# Mutations at the interface of a nanobody and an ArsC/Spx/MgsR family protein

The starting design was a nanobody (VHH) modelled against a mostly helical patch of an ArsC/Spx/MgsR family protein from Maridesulfovibrio sp.

Target sequence: MDFTIRHIVKETPTKDEFLAWQKIAGVDKKKFVNTNGKKYKDMGLKETIDAMSDAELFELISADGMLVKRPILVNDDFVLIGFKLKEWEERF

Starting design: EVQLVESGGGQVETGGSLRLSCQASGSITSIYMMAWFRQRPGKEREFVATIKVDDMNPTYGSSVKGRFTISRDNAKSTVYLQMNSLKPEDTAVYYCYALESGEISWGQGTQVTVSS

Predicted complex (target, then binder):
């Protein structure tokens, strides 16, 4: 079984990577966002995120890895976002 | 980078009106959304209104809906907040906000004071 490990802050995913991963995972754009972080609150994102397109949001979080939900596990067949033990056990 | 400069703040009596302006300048062209936030004395900053650049679709915070109107100039570098039927609880510093490609920018703020 293969997966990709990246340091989100040092090697933040690109907009196109988020779009591709969203298609594989079949999830809403907000699943990729660290909504518990101080930066999310400070940037007013709770109030503005729903007015953004998926591409606009992914451009924003690709410029600042502190906004990205972690960890993210990626392979050709699935994307897992955040640590959820049951989901990880089903794949491994 | 985008610089945002607010103007139009001041003192007004309850029931009065003010129009705030925010002019964007600096780097070109990729502003997707502009918004107003405010910070009332002793409170956390709160959302007032947004407008999407492409379709001019506004949204409003519940405490200002029906009284405030956000709009954008067709020349596309200025956003406005028309504030009608002002109340003392509208006293705050009002901040302009812009979402551009990969970045959010804030203005320095303009004071609005509504007296009884």
């Amino acid at each position: 079984m293969d997966f990709t490990i990246r340091h989100i802050v040092k090697e933040t995913p690109t907009k196109d990577e988020f779009l591709a991963w969203q298609k594989i995972a079949g999830v809403d754009k907000k699943k990729f966002v660290n909504t518990n972080g101080k930066k999310y609150k400070d940037m007013g994102l709770k109030e503005t995120i729903d007015a953004m397109s998926d591409a606009e949001l992914f451009e924003l979080i690709s410029a600042d890895g502190m906004l990205v939900k972690r960890p993210i596990l990626v392979n050709d067949d699935f994307v897992l976002i955040g640590f959820k033990l049951k989901e990880w056990e089903e794949r491994f | 980078e985008v610089q945002l400069v607010e103007s139009g703040g001041g003192q007004v009596e309850t029931g009065g009106s003010l129009r705030l302006s925010c002019q964007a300048s600096g780097s070109i062209t990729s502003i997707y959304m502009m918004a107003w936030f405010r910070q009332r004395p002793g409170k956390e900053r709160e959302f007032v209104a947004t407008i999407k650049v492409d379709d001019m679709n506004p949204t409003y915070g519940s405490s200002v809906k029906g009284r405030f109107t956000i709009s954008r100039d067709n020349a596309k570098s200025t956003v406005y907040l028309q504030m009608n039927s002002l109340k003392p609880e509208d006293t705050a510093v009002y901040y302009c906000y812009a979402l551009e490609s990969g970045e959010i920018s804030w203005g320095q703020g303009t004071q609005v004071t509504v007296s009884s």

Residues were numbered sequentially along each chain, not by an antibody scheme. In the binder's CDR3, Tyr97 hydrogen-bonded to target Thr48 and the Met43 backbone, while Leu99 and Ile104 covered a hydrophobic surface formed by target Met43, Leu45, Met52 and Leu60. Met33 of CDR1 lay against target Thr48 and Ala51. Binder Tyr32 and Ser101 hydrogen-bonded to target Glu59, and Lys52 of CDR2 formed a salt bridge with target Glu56. Framework residues Phe37, Arg45, Phe47 and Trp106 met the target between Asp42 and Thr48.

All structures and outcomes described here were computed predictions, and none came from an assay. Each candidate was compared with the parent sequence, the best design up to that point.

## Tyr32His/Thr50Tyr/Gly102Val/Ile104Lys

Predicted affinity decreased sharply with Tyr32His/Thr50Tyr/Gly102Val/Ile104Lys, and the candidate could not be placed reliably on the target. Binder Ile104 had rested against target Met43, Leu45 and Leu60, where burying a charged lysine would probably be costly. The simultaneous changes prevented assigning the loss to any one mutation.

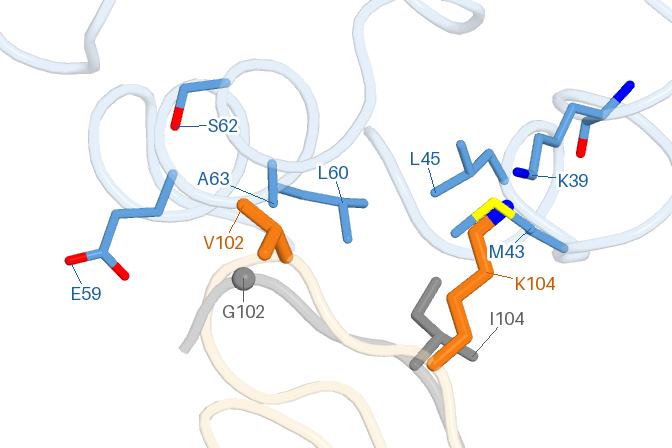
Ile104Lys and Gly102Val overlaid on the parent pose near target Met43, Leu45, Glu59 and Leu60, with old side chains gray, new ones orange and target residues blue. These views use one predicted model apiece and draw its polar contacts as dashes; the description keeps to bonds found in a majority of the models.

## Lys52Arg

The Lys52Arg candidate was predicted to bind better and became the parent sequence. Arginine kept the lysine's salt bridge with target Glu56 and its hydrogen bond to the Ala51 backbone, but lost the packing against Ala51. Its broad guanidinium group may bridge the acid and the backbone more comfortably, although the contacts alone did not explain the gain.

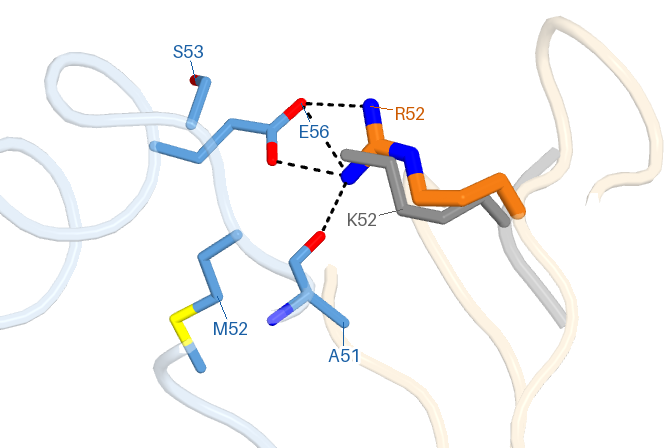
Lys52Arg beside target Ala51, Met52, Ser53 and Glu56.

## Tyr32Leu/Tyr97Gly/Ser101Val/Gly102Gln

Combining Tyr32Leu/Tyr97Gly/Ser101Val/Gly102Gln caused a large decrease in predicted affinity and left the pose uncertain. The mutations removed the binder hydroxyls that had bonded to target Glu59, Thr48 and the Met43 backbone, along with the ring that lay against Thr48. Any of these losses, or the added bulk at binder position 102, could have contributed.

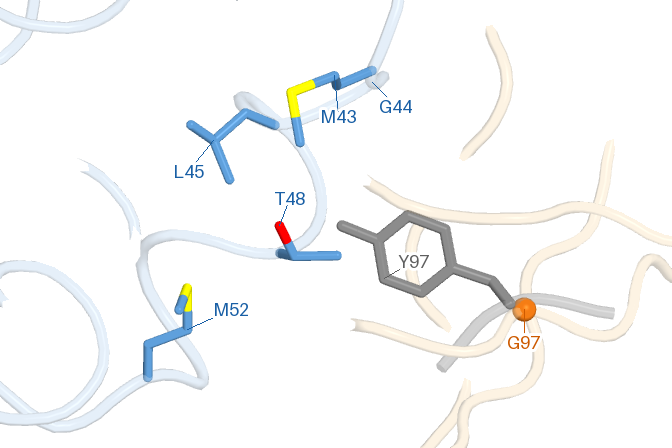
Tyr97Gly beside target Met43, Gly44, Leu45, Thr48 and Met52.

## Met33Arg

With Met33Arg, the nanobody was predicted to bind much worse. The methionine had made nonpolar contact with target Thr48 and Ala51, and no dependable pose emerged after its replacement. These small, uncharged neighbours probably offered little compensation for stripping water from an arginine.

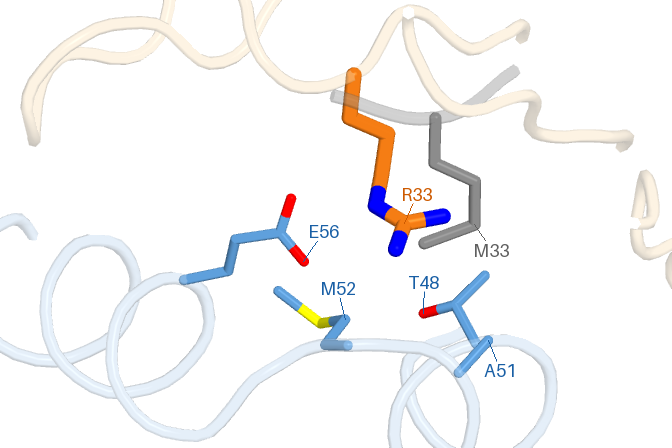
Met33Arg near target Thr48, Ala51, Met52 and Glu56.

## Leu99Asn

Leu99Asn greatly decreased predicted affinity, and the binding geometry became uncertain. The leucine had sat against target Met52 and Leu60. Asparagine is fairly close in size, so the likely problem was a polar amide facing side chains that are poor hydrogen-bond partners.

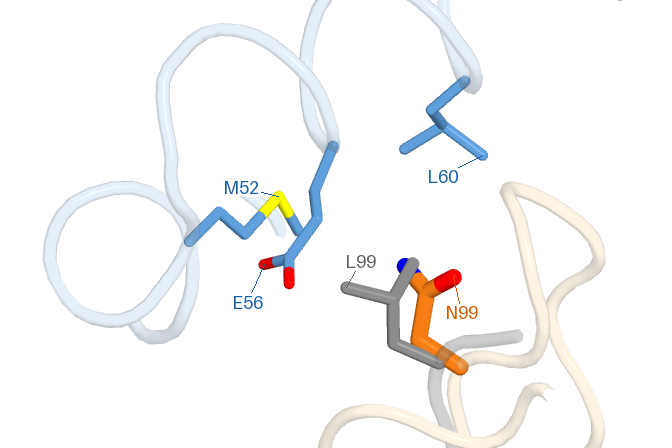
Leu99Asn overlaid on the parent pose with target Met52, Glu56 and Leu60.

## Leu99Pro

The Leu99Pro candidate was predicted to bind far worse and had no reliable placement. Although nonpolar, proline probably could not reach target Met52 and Leu60 as leucine had. It also restricts the backbone, which may have distorted CDR3.

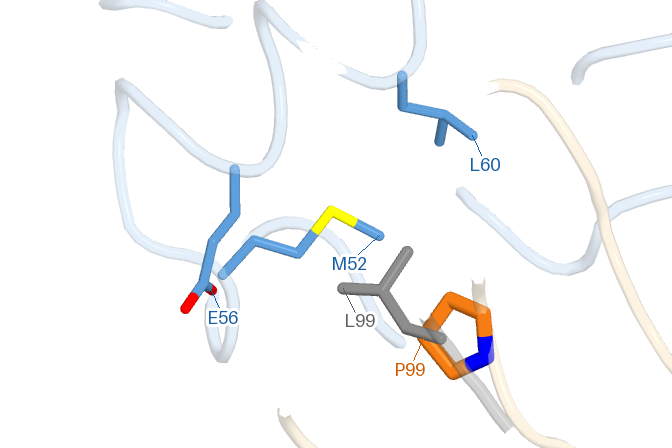
Leu99Pro set on the parent pose beside target Met52, Glu56 and Leu60.

## Tyr97Arg

Predicted affinity fell steeply with Tyr97Arg. Arginine retained the tyrosine's contacts with target Met43 and Thr48 and added a hydrogen bond to the Gly44 backbone, but the surrounding interface shifted. Binder Tyr32 lost its bond to target Glu59, binder Leu99 left target Leu60, and binder Phe37 left target Thr48. New packing of binder Tyr32 against target Met52, and of binder Phe47 and Thr50 against target Thr48, apparently did not compensate. An extra hydrogen bond thus seemed a poor exchange for the aromatic ring.

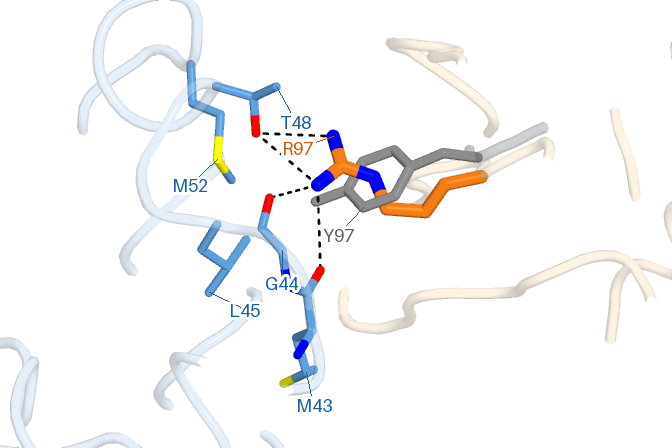
Tyr97Arg among target Met43, Gly44, Leu45, Thr48 and Met52.

## Gly102Asn

Gly102Asn produced a large decrease in predicted affinity, with no trustworthy pose. This CDR3 glycine had only grazed target Glu59, Leu60 and Ala63, so lost contacts did not explain the result. The loop may need a backbone conformation favorable to glycine, or there may be no room for a side chain.

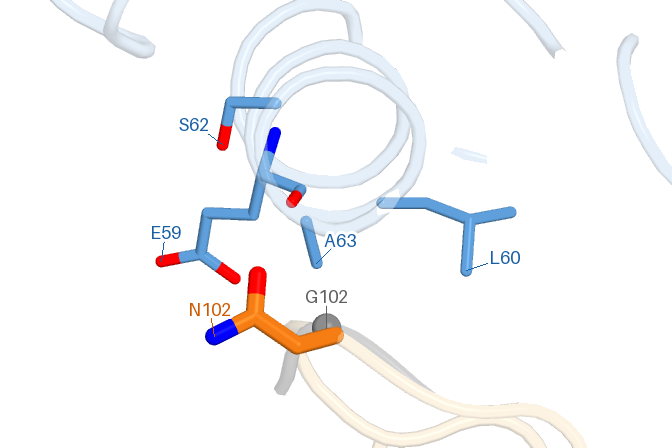
Gly102Asn overlaid on the parent pose near target Glu59, Leu60, Ser62 and Ala63.

## Tyr97Thr

The nanobody carrying Tyr97Thr was predicted to bind much worse, and its position was unresolved. Threonine kept a hydroxyl, but on a side chain probably too short to reach the target's Met43 backbone or cover Thr48 as the tyrosine had.

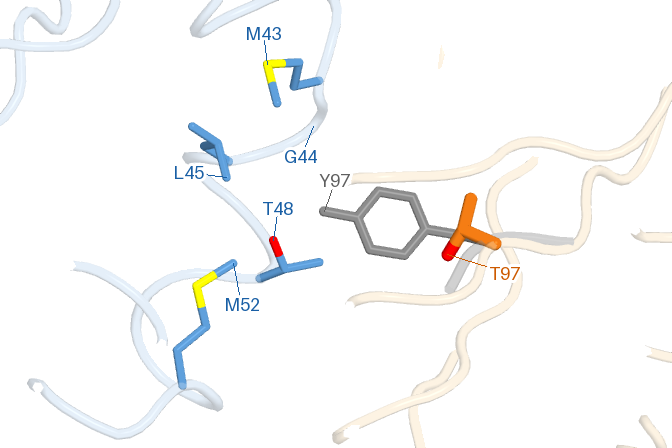
Tyr97Thr set on the parent pose near target Met43, Thr48 and Met52.

## Tyr32Glu/Arg52Leu/Leu99Ala/Gly102Pro

Tyr32Glu/Arg52Leu/Leu99Ala/Gly102Pro decreased predicted affinity severely and yielded no convincing complex. The binder lost the arginine that had paired with target Glu56 and gained an acid where its tyrosine had met target Glu56 and Glu59. The side chain facing target Met52 and Leu60 also shrank, and a flexible glycine became proline. Each change was plausibly harmful, but their effects could not be separated.

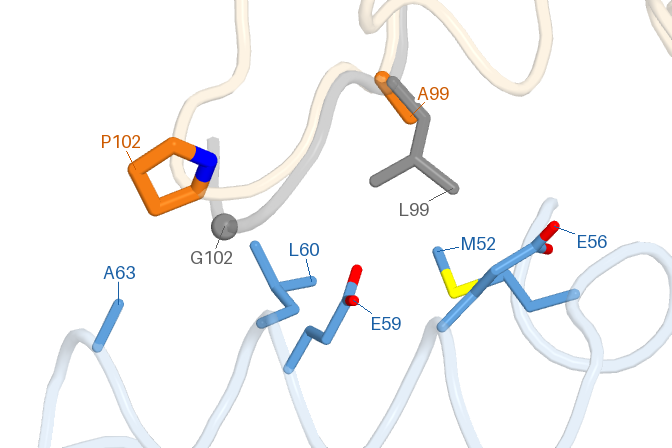
Gly102Pro and Leu99Ala overlaid on the parent pose with target Met52, Glu56, Glu59, Leu60 and Ala63.

## Tyr32Gln

On its own, Tyr32Gln led to a large drop in predicted affinity and an uncertain pose. The CDR1 tyrosine had leaned against target Glu56 while hydrogen-bonding to Glu59. Glutamine can also donate hydrogen bonds, which suggested that the ring's flat surface or reach mattered.

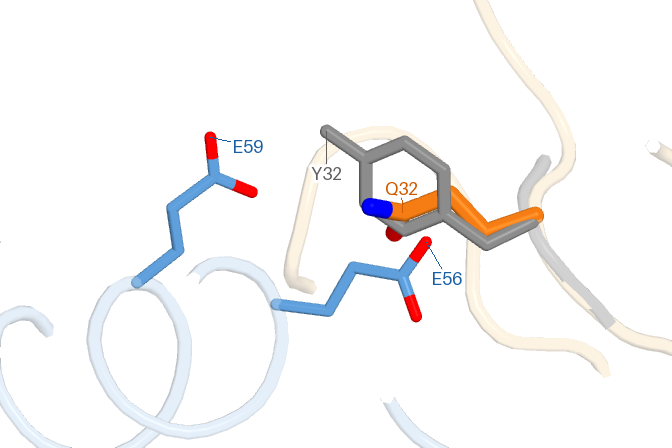
Tyr32Gln set on the parent pose beside target Glu56 and Glu59.

## Tyr97His

The Tyr97His candidate was predicted to bind far worse and could not be positioned with confidence. Histidine is aromatic and can hydrogen-bond, but it is smaller and more polar than tyrosine. It may have been unable to cover target Thr48 while also reaching the Met43 backbone.

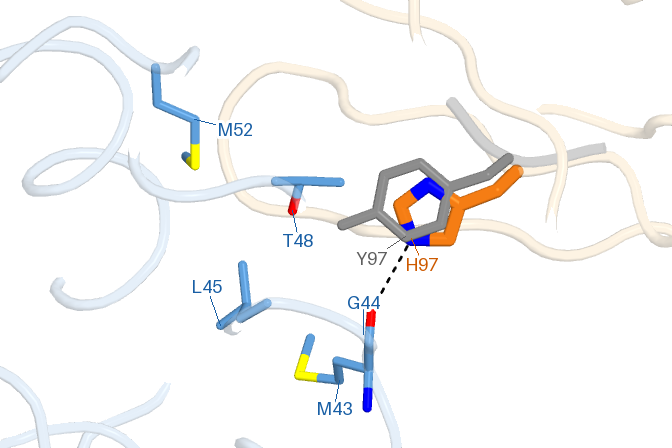
Tyr97His near target Met43, Gly44, Leu45, Thr48 and Met52.

## Leu99Arg

A steep decrease in predicted affinity followed Leu99Arg, and no reliable pose was found. A long, charged side chain replaced the leucine that had contacted target Met52 and Leu60. As with asparagine, the result suggested that this surface favored a hydrophobic partner.

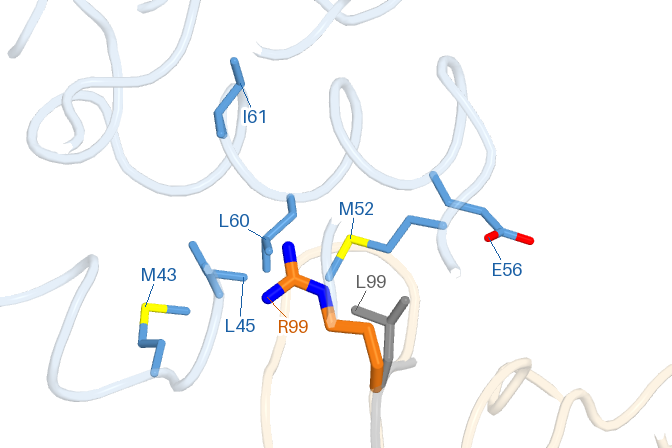
Leu99Arg overlaid on the parent pose among target Met43, Leu45, Met52, Glu56, Leu60 and Ile61.

## Met33Asp

Met33Asp sharply decreased predicted affinity and left the complex poorly defined. Aspartate lacks the nonpolar length with which methionine had met target Thr48 and Ala51, and nearby target Glu56 may have repelled it. Since arginine had also fared badly, the site appeared to disfavor either charge.

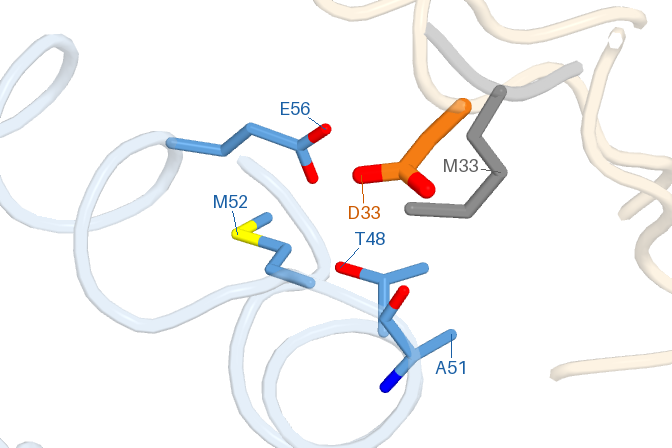
Met33Asp set on the parent pose near target Thr48, Ala51, Met52 and Glu56.

## Tyr97Pro

With Tyr97Pro, the candidate was predicted to bind much worse and lacked a dependable pose. Proline could not supply the tyrosine's side-chain hydrogen bonds to target Met43 and Thr48, and it may also have disturbed the strand leading into CDR3.

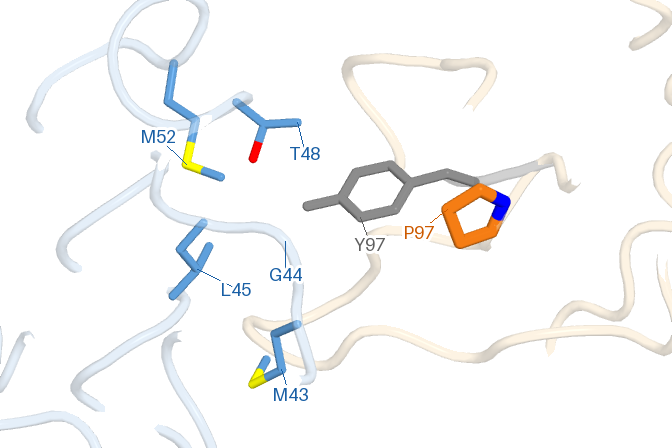
Tyr97Pro overlaid on the parent pose beside target Met43, Thr48 and Met52.

## Glu103Arg

Predicted affinity increased with Glu103Arg, which joined Lys52Arg in the parent sequence. Both the old and new CDR3 residues only brushed target Leu60, so direct contacts did not account for the gain. The charge reversal may have improved longer-range attraction to a site containing target Glu56 and Glu59.

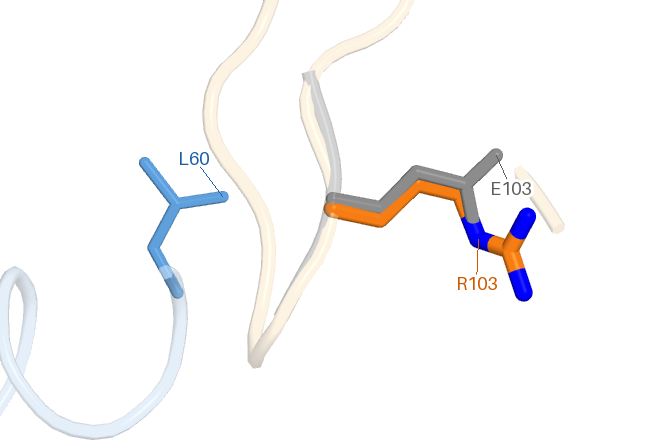
Glu103Arg near target Leu60.

## Thr29Ser/Met33Leu/Thr50Ile/Tyr97Trp

The Thr29Ser/Met33Leu/Thr50Ile/Tyr97Trp candidate was predicted to bind better, and all four mutations were carried forward. Binder Trp97 kept the hydrogen bond to the target's Met43 backbone and the packing against Thr48, while giving up the bond to Thr48 and gaining contact with Met52. Binder Leu33 met target Ala51 and Met52, where methionine had met Thr48 and Ala51.

In CDR2, Ile50 settled against target Thr48 and Ala51, whereas the parent's threonine had made no consistent contact. Binder Trp106 gained a hydrogen bond to the target's Asp42 backbone, and binder position 29 made no lasting contact before or after. Broader hydrophobic coverage was a plausible cause of the gain, but no single mutation could be credited.

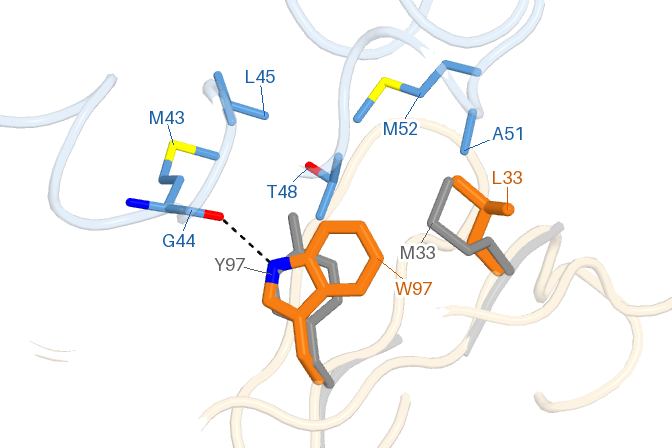
Tyr97Trp and Met33Leu with target Met43, Thr48, Ala51 and Met52.

## Leu33Ile

Leu33Ile left predicted affinity essentially unchanged, and the parent sequence was retained. Isoleucine contacted target Ala51 and Met52 just as leucine had, although binder Trp106 lost its bond to the target's Asp42 backbone. Hydrophobic character seemed to matter more here than the position of the branch.

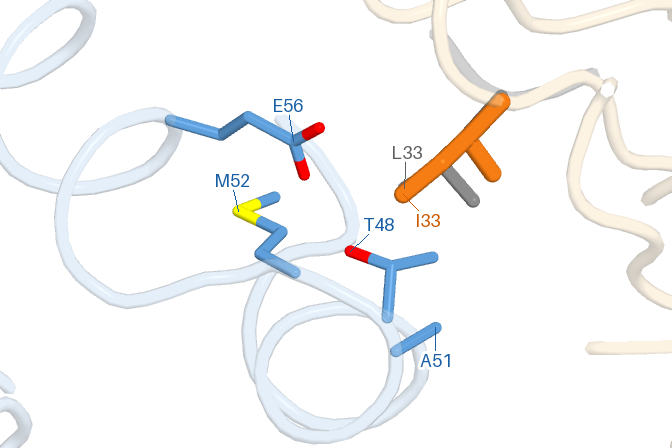
Leu33Ile beside target Thr48, Ala51, Met52 and Glu56.

## Final design and interface preferences

The best design carried Thr29Ser/Met33Leu/Thr50Ile/Lys52Arg/Tyr97Trp/Glu103Arg and was predicted to bind far better than the starting design. Its interface was modelled with confidence and also included a salt bridge between framework Glu44 and target Lys41.

Final design: EVQLVESGGGQVETGGSLRLSCQASGSISSIYLMAWFRQRPGKEREFVAIIRVDDMNPTYGSSVKGRFTISRDNAKSTVYLQMNSLKPEDTAVYYCWALESGRISWGQGTQVTVSS

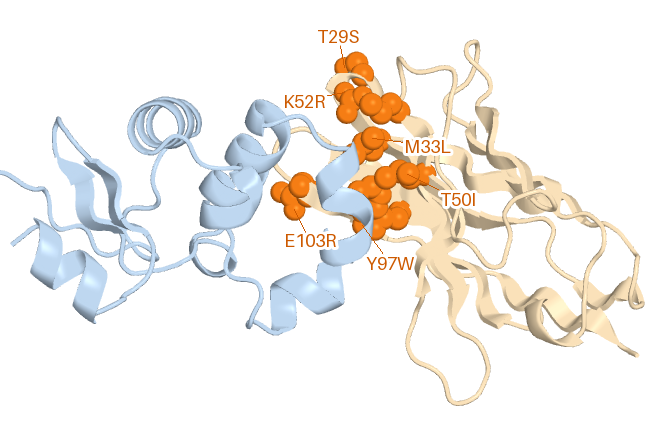
The whole final complex, with the target pale blue, the binder pale orange and side chains that differ from the start as orange spheres.

The predictions favored a binder that covered target Met43, Leu45, Thr48, Ala51, Met52 and Leu60 with largely nonpolar side chains. Binder position 97 suited a large aromatic able to donate a hydrogen bond, either tyrosine or tryptophan. Position 99 favored leucine, and position 33 accepted methionine, leucine or isoleucine. Isoleucines at 50 and 104 and the framework aromatics Phe37, Phe47 and Trp106 completed this surface, though none was tested alone.

Around that core, the predictions favored binder Arg52 opposite target Glu56, binder Tyr32 alongside Ser101 to meet target Glu59, glycine at binder position 102, and arginine over glutamate at 103. They disfavored charge at binder position 33, polar residues or proline at 99, smaller or charged residues at 97, and the amide replacements tried at 32 and 102.